# Substitutions in a minibinder against a hydrogenase maturation protease

The target is a hydrogenase maturation protease from Pseudomonadota, or possibly one domain of it.

Target sequence: MPLPPVLVLACGNPSRGDDALGPLLLERLQNWLDGAGLAAGFELIGDFQLQIEHALDLVGRHLVLFIDAGEQTAAPYVFRQARAAGAGAASPSTHALSPEAVLAVLPRIDHEAPPPAFVLCVRGESFALGEGLSAAASSHADAAFELLQFLCRAAERDVWLTRLGAGE

Starting binder: MSEARRAIFDELLSRLRRFRPESREEERELRRARRAGPPDAFPRGLRLLGRRRRRLGSRRLRALAS

Predicted starting complex, target first:
């Protein structure tokens, strides 16, 4: 099987309220890609949080999209570009690596430039253990999913760059 | 070496110290990663972690969705 050119990597713990946004969107996206006949171009990966070895999944990709949820994120979501390494990205001793930190690993394992990478961070209201998805988060997910459908219909860096700042 | 690169390397080392091999192949690869010189140690350790995670990745996704 050829390597799908687009990687979508979503993080979140569905047992912690709105932290389910990432896994939820990933599942919805998989179902939609299958129905739209687009699935072959995409690999979808989920985890509770980013790990250092996720850098291996970035090798050879044309585009990368990270999806997560954030309490500090402007509603309904923020769509931004990620670049390798910054001071805040350099704290992999925490359990929650940033997309920037994962991108910074690539030069240690690959000679090619990192792929263009983007972050979709969806506003969540409450992240308490045992809670379901809040009504607000459900609304934010619907808006974010509309962006996901647009991005995946036209999976090109220059198209995705035109959508930076969407949702704000 | 920047703070960012030291932190990444320290994270890998922490993960390898905690790694419990579950097969002879994982034992071999862990030993090779620990014995490798600087240019190879990081990629070998990272690949070992990556192989374990890929084996678990589909199962973890299903557990997250339930």
């Amino acid at each position: 099987m050829p390597l799908p050119p687009v990687l979508v990597l979503a993080c979140g713990n569905p047992s912690r309220g709105d932290d389910a946004l990432g896994p939820l969107l990933l599942e919805r996206l998989q179902n939609w890609l299958d129905g739209a006949g687009l699935a072959a171009g995409f690999e979808l990966i989920g985890d509770f949080q980013l790990q250092i070895e996720h850098a291996l999944d970035l090798v050879g990709r044309h585009l990368v999209l990270f999806i997560d949820a954030g309490e500090q994120t402007a509603a309904p979501y923020v769509f931004r570009q990620a670049r390798a390494a910054g001071a805040g990205a350099a704290s992999p001793s925490t359990h929650a690596l940033s997309p920037e930190a994962v991108l910074a690993v690539l030069p240690r394992i690959d000679h090619e430039a990192p792929p263009p990478a983007f972050v979709l961070c969806v506003r969540g209201e409450s992240f308490a253990l045992g809670e379901g998805l809040s009504a607000a988060a459900s609304s934010h997910a619907d808006a974010a999913f509309e962006l996901l459908q647009f991005l995946c219909r036209a999976a090109e860096r220059d198209v995705w760059l035109t959508r930076l700042g969407a949702g704000e | 070496m920047s703070e960012a690169r030291r932190a990444i390397f320290d994270e890998l080392l922490s993960r390898l110290r905690r790694f419990r091999p579950e097969s002879r192949e994982e034992e071999r690869e862990l030993r090779r990663a620990r014995r490798a010189g600087p240019p190879d140690a990081f990629p070998r350790g990272l690949r070992l972690l990556g192989r374990r995670r890929r084996r678990l990745g589909s199962r973890r996704l299903r557990a997250l969705a339930s």

Every structure and outcome here is a computer prediction, not a laboratory measurement.

## 1. E11M

In the starting design, our first reference, E11 on the binder's first helix rests against the target's I52. Is predicted binding preserved, improved or reduced following E11M?

It is greatly reduced, and the reference stands. The variant has no reliable placement on the target. Methionine would seem a natural neighbor for isoleucine, so the old contact does not explain the loss.

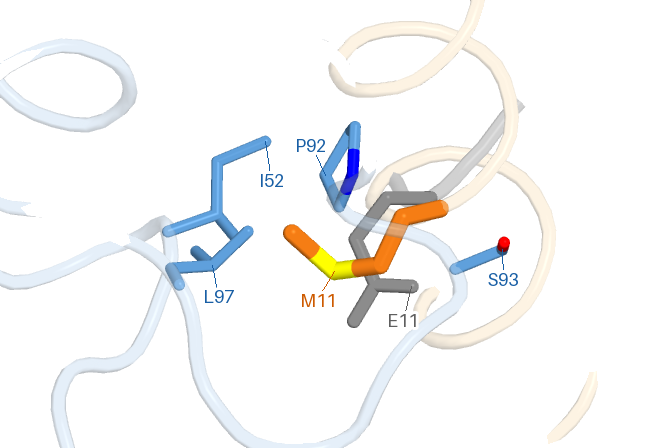
E11M, overlaid on the earlier pose near target I52, P92, S93 and L97, with the old side chain gray, the new one orange and the target's residues blue. Only one of the repeated predictions is pictured each time, with dashes for its possible hydrogen bonds; the description keeps to bonds found in a majority of the models.

## 2. F42M

F42, on the binder's third helix, lies against target V105 and R108. Is modelled binding diminished in the F42M variant?

Yes, it is diminished, and F42 stays. The variant's position on the target is uncertain. Methionine is also hydrophobic, so this patch may need the broad, rigid face of the phenyl ring.

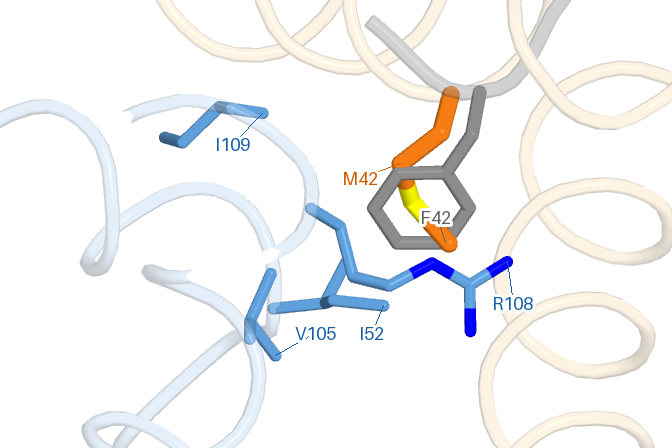
F42M beside target I52, V105, R108 and I109.

## 3. I8Q

I8, on the binder's first helix, makes hydrophobic contact with target I52, A104 and V105. Could I8Q cost the binder some of its predicted grip?

No, the modelled grip tightens, and this variant becomes the reference. Q8 still meets V105 and forms hydrogen bonds with the target's A104 backbone and R108. The pose shifts: binder R5 now leans on R108 and makes a backbone hydrogen bond with it, while binder R53 meets target Q51 and loses its salt bridge to target D57. Glutamine probably suits this edge of the hydrophobic patch because its stem packs while its amide reaches polar partners.

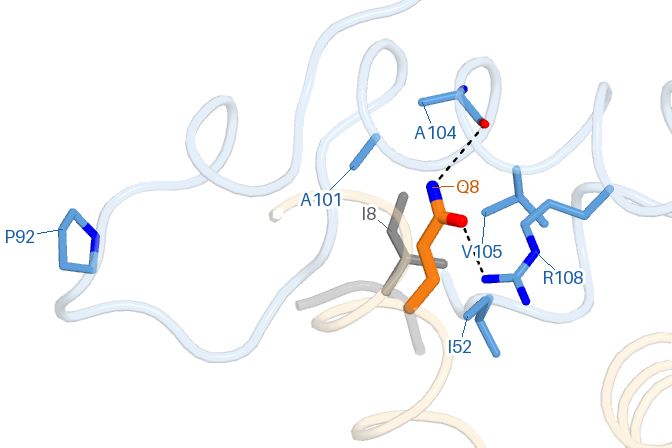
I8Q among target I52, A104, V105 and R108.

## 4. R47H

The binder's R47, on the third helix, packs against target L56. What does R47H do to computed affinity?

It lowers it sharply, so R47 is kept. No dependable pose emerges. Arginine's long hydrocarbon stem may cover the leucine in a way that the shorter histidine cannot.

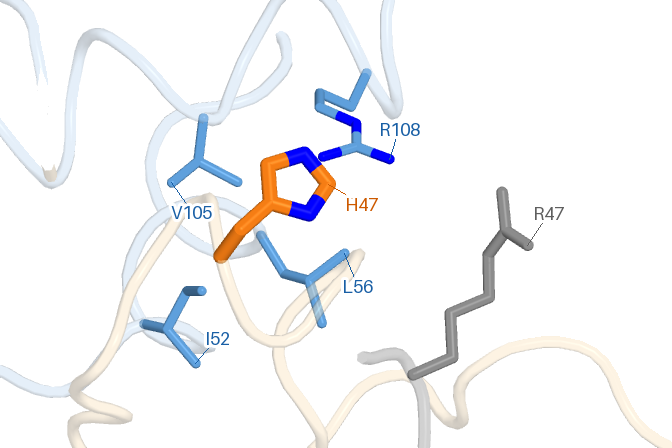
R47H, overlaid on the earlier pose near target I52, L56, V105 and R108.

## 5. F9N

F9, on the binder's first helix, only grazes target R108. Is the F9N variant predicted to be better, worse or tied?

Far worse, and the reference is unchanged. The model cannot place this variant with confidence. The loss of so light a contact does not account for so large an effect.

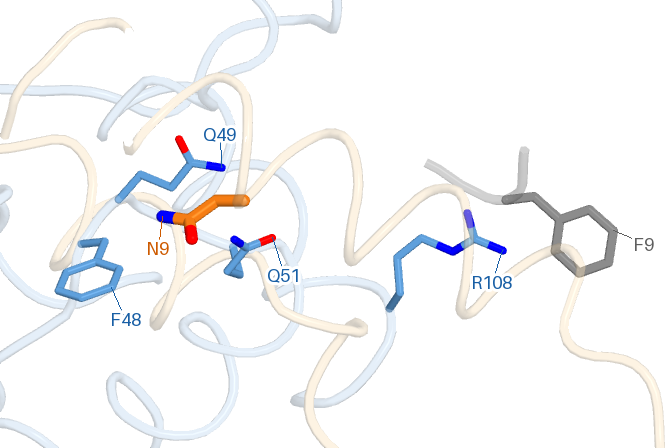
F9N, overlaid on the earlier pose near target F48, Q49, Q51 and R108.

## 6. A7F, P43I and R60F

A7, on the binder's first helix, has no lasting target contact. On its third helix, P43 brushes target I109, and R60 now only skims target G46. Would a variant with A7F, P43I and R60F be expected to bind less well than the reference?

No, it is predicted to bind better, and all three substitutions enter the reference. F7 settles against target A90, P92 and L97, and F60 against target P23, G46, D47 and F48. I43 makes only glancing contact with target R108 and I109. The two rings plausibly bury more nonpolar surface, and removing a proline may steady the helix, but no single substitution can take the credit.

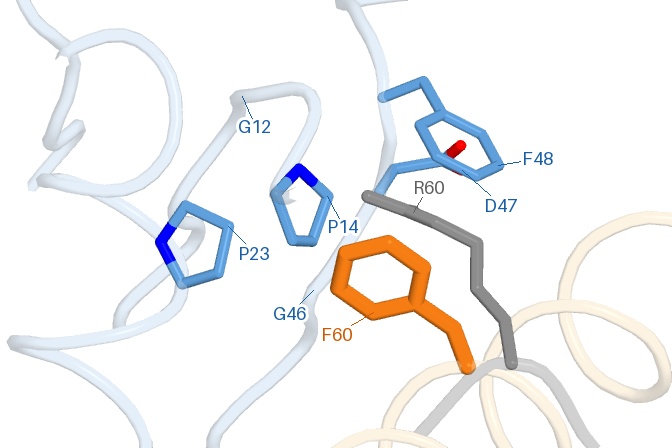
R60F among target P14, P23, G46, D47 and F48.

## 7. F42H

The binder's F42 now sits against target I52, V105 and R108. Does F42H preserve, improve or reduce predicted binding?

It reduces it, and F42 remains. H42 forms a hydrogen bond with R108 but gives up the ring's packing. Binder R5 loses its backbone hydrogen bond with R108, and binder Q8 loses its hold on target A104 and V105. New contacts, from binder Q8 to target L97 and from binder F9 to I52 and V105, do not compensate. A small polar ring seems a poor cover for this patch.

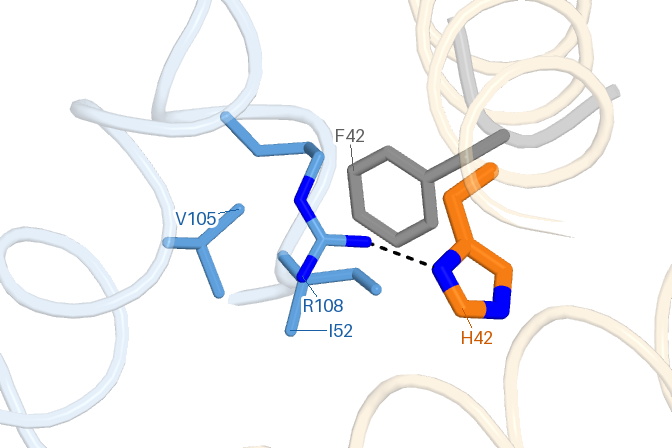
F42H beside target I52, V105 and R108.

## 8. E11K, F42L and L64Y

Binder E11 touches target I52, and binder F42 covers target I52, V105 and R108. Near the end of the third helix, binder L64 meets target P14 and P23. Is computed binding diminished in the variant with E11K, F42L and L64Y?

Yes, severely, and none of the three is kept. There is no trustworthy pose to inspect. Losing the ring at 42 fits the earlier results there, but the charge reversal at 11 or the larger, more polar residue at 64 could also contribute.

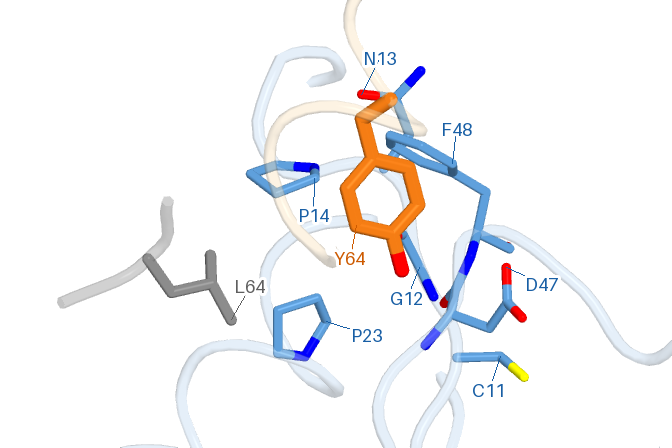
L64Y, overlaid on the earlier pose near target G12, P14, P23 and F48.

## 9. A63R

A63, late in the binder's third helix, has no regular partner on the target. Could A63R loosen the modelled grip?

No, the predicted grip stays about as before, and the reference keeps A63. R63 finds no regular partner either. The position probably faces solvent, where a long charged side chain is easily accommodated.

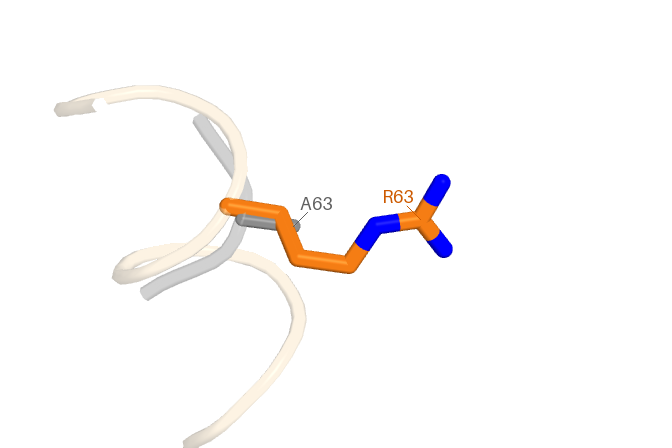
A63R, with no target residue close enough to be drawn.

## 10. L64F

The binder's L64 lies against target P14 and P23. What does L64F do to predicted affinity?

It leaves it essentially unchanged, so L64 stays. F64 keeps the contact with P14 and meets target F48 in place of P23. Trading one nonpolar contact for another appears to be an even exchange.

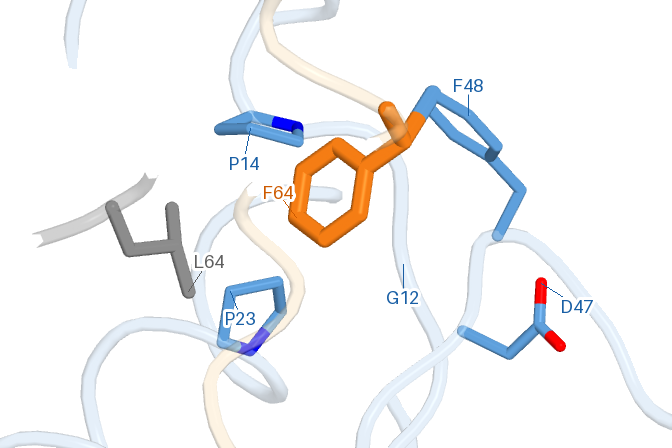
L64F, with the old binder overlaid on the new pose, near target P14, P23 and F48.

## 11. R54E

R54, on the binder's third helix, forms salt bridges with target E43 and D57, though it also lies near the positive target R61. Does the R54E variant come out better, worse or tied in the prediction?

Worse, and R54 is retained. E54 makes no lasting contact with the target. The likely cost is the loss of the salt bridges, together with a negative charge placed near acidic residues.

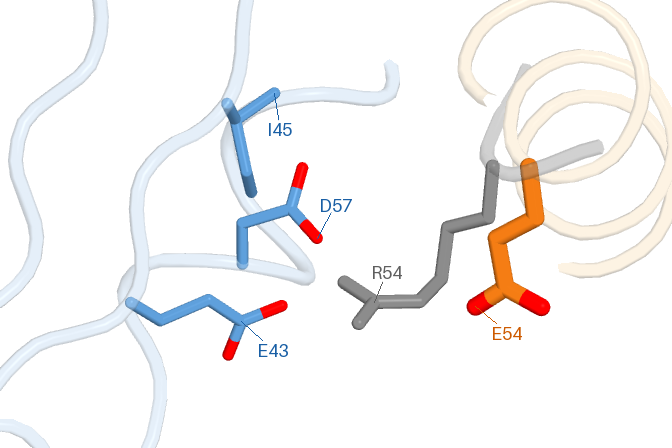
R54E near target E43, I45 and D57.

## 12. L49R

L49, on the binder's third helix, packs against target E53. Would the L49R variant be expected to bind less well than the reference?

Yes, the prediction is much poorer, and L49 stays. The variant has no well-defined pose. An arginine beside a glutamate looks attractive on paper, but leucine may provide a close nonpolar fit, or support the binder's fold, in a way that a polar residue cannot.

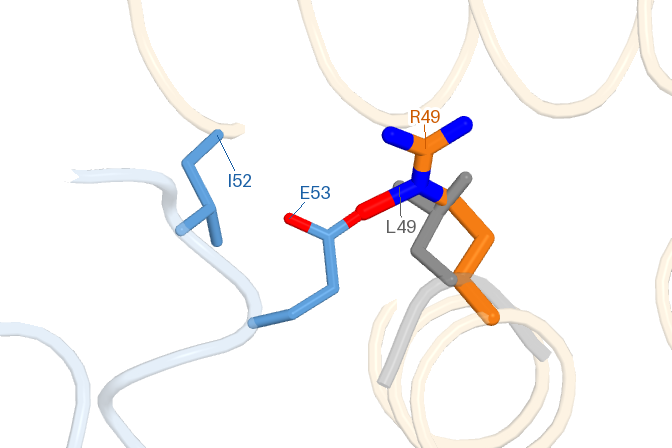
L49R beside target I52 and E53.

## 13. F7A, R15K and F60R

Binder F7 contacts target A90, P92 and L97, and binder F60 contacts target P23, G46, D47 and F48. On the first helix, binder R15 makes a hydrogen bond with target Q51 and a salt bridge with target E53. Is modelled binding preserved, improved or reduced following F7A, R15K and F60R?

It is roughly preserved, and the reference does not change. A7 has no steady contact, while R60 forms a salt bridge with D47. K15 keeps both of arginine's polar interactions and also packs against target I52. These gains may offset the lost rings, or the rings may matter less than their contacts suggest. This variant cannot separate the two readings.

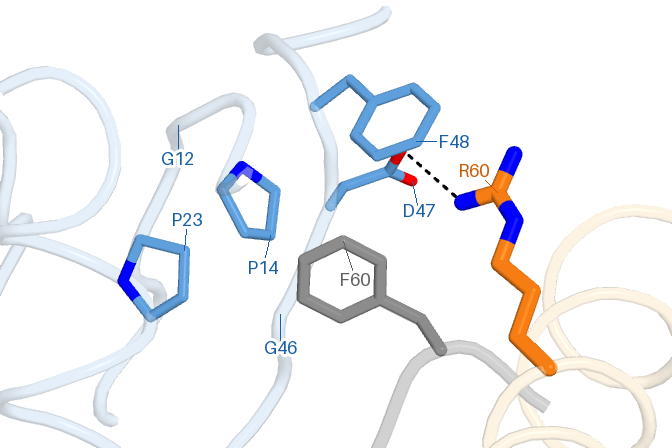
F60R among target P14, P23, G46, D47 and F48.

## 14. E11D, F42Y and F60L

Binder E11 rests on target I52, binder F42 on target I52, V105 and R108, and binder F60 on target P23, G46, D47 and F48. Is predicted binding diminished in the variant with E11D, F42Y and F60L?

Yes, greatly, and all three are set aside. The model settles on no convincing pose. Aspartate shortens the reach at 11, tyrosine brings a hydroxyl to a largely nonpolar patch, and leucine offers less surface at 60. Any of these could be responsible.

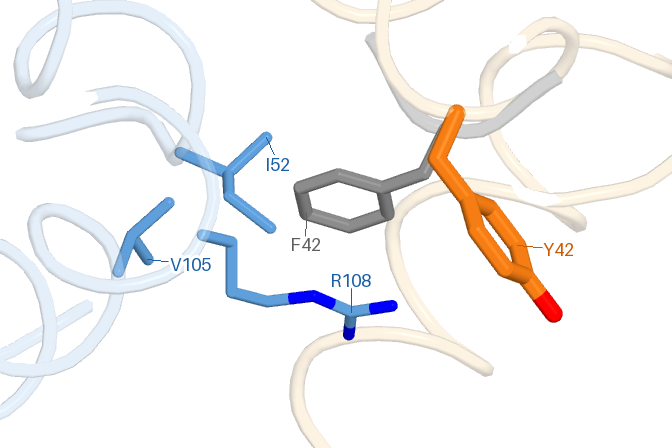
F42Y, overlaid on the earlier pose near target I52, V105 and R108.

## 15. F9N

The binder's F9 still makes only faint contact with target R108, but the reference now carries F7, I43 and F60. Could F9N cost this binder some of its computed grip?

No, the predicted grip tightens, and N9 joins the reference. It forms a hydrogen bond with R108, probably through its amide oxygen, an acceptor that phenylalanine lacks. The same substitution fared far worse in variant 5, so its value depends on the surrounding sequence. Perhaps the three substitutions adopted since then hold the binder steadily enough for this bond to pay off.

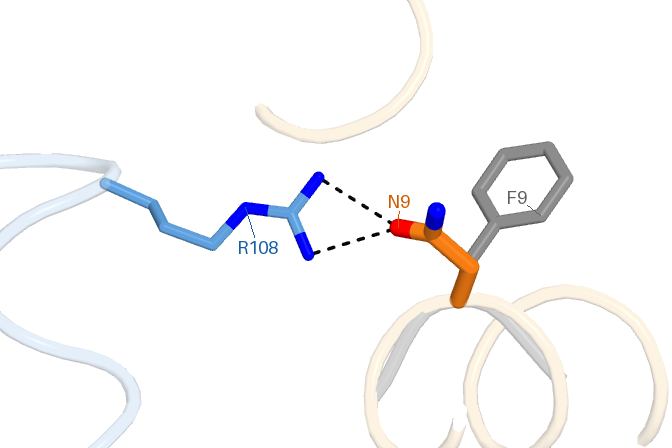
F9N beside target R108.

## 16. A63R

With N9 in place, the binder's A63 still has no steady contact with the target. What does A63R do to expected affinity now?

It leaves it about the same, and A63 is kept. R63 again stays clear of the target. Binder R54 picks up salt bridges with target E43 and D57, which this reference lacks, but they bring no clear predicted benefit.

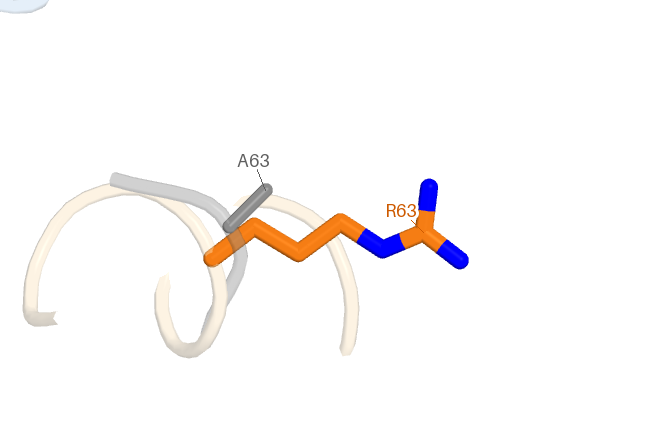
A63R, with no target residue within drawing range.

## 17. E11V

The binder's E11 continues to lie against target I52. Is the E11V variant predicted to be better, worse or tied?

About tied, so E11 remains. V11 touches I52 and target P92, and binder F7 and D10 also gain contact with P92. A negative charge at 11 therefore seems dispensable in this reference. The contacts do not explain why valine is tolerated when methionine was not, though the two were tried in different backgrounds.

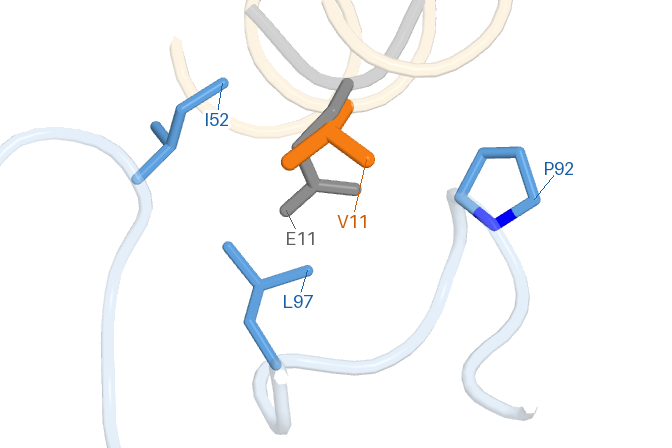
E11V near target I52, P92 and L97.

## 18. L49N

The binder's L49 still rests against target E53. Would the L49N variant be expected to bind less well than the reference?

Yes, far less well in the prediction, and L49 is kept. No credible pose is found. A small neutral amide fares as poorly as the long, charged arginine, which suggests that leucine's hydrophobic bulk is what matters.

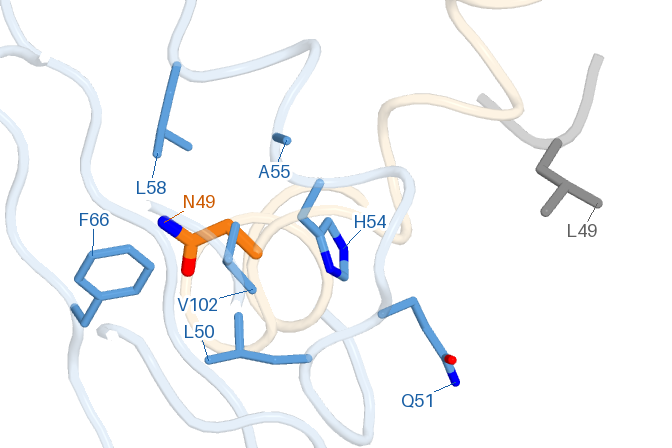
L49N, overlaid on the earlier pose near target L50, Q51, H54 and A55.

## The resulting design

The best design overall is variant 15, which carries A7F, I8Q, F9N, P43I and R60F. Its interface is modelled with confidence, and it is predicted to bind far better than the starting design.

Final binder: MSEARRFQNDELLSRLRRFRPESREEERELRRARRAGPPDAFIRGLRLLGRRRRRLGSRFLRALAS

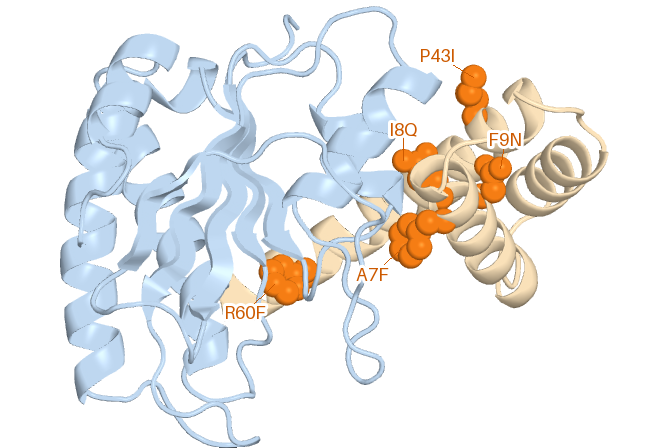
The whole final complex, with the target pale blue, the binder pale orange and the side chains that differ from the start as orange spheres.

## What this target wants from a binder

The predictions favor a nonpolar center over the target's I52, L56, V105 and I109. Binder F42 and L46 cover it, flanked by R47 on target L56 and L49 on target E53. Phenylalanine is preferred at 42, the long arginine at 47 and hydrophobic leucine at 49. L46 was never varied.

Around that center, the predictions favor well-placed polar groups. Amides at binder positions 8 and 9 form hydrogen bonds with target R108, and Q8 also reaches the target's A104 backbone, although N9 helps only in the later background. A positive residue at binder 15 pairs with target Q51 and E53, and binder R53 bridges to target D47 and E53.

The edges look more forgiving. Binder F7 lies on target A87, G88 and L97, and binder F60 on target P23 and G46 to F48, but neither ring is shown to be essential. Binder position 64 accepts leucine or phenylalanine, 63 alanine or arginine, and 11 glutamate or valine.

The predictions argue against methionine at binder position 11, replacing F42, histidine at 47, polar residues at 49 and a negative charge at 54.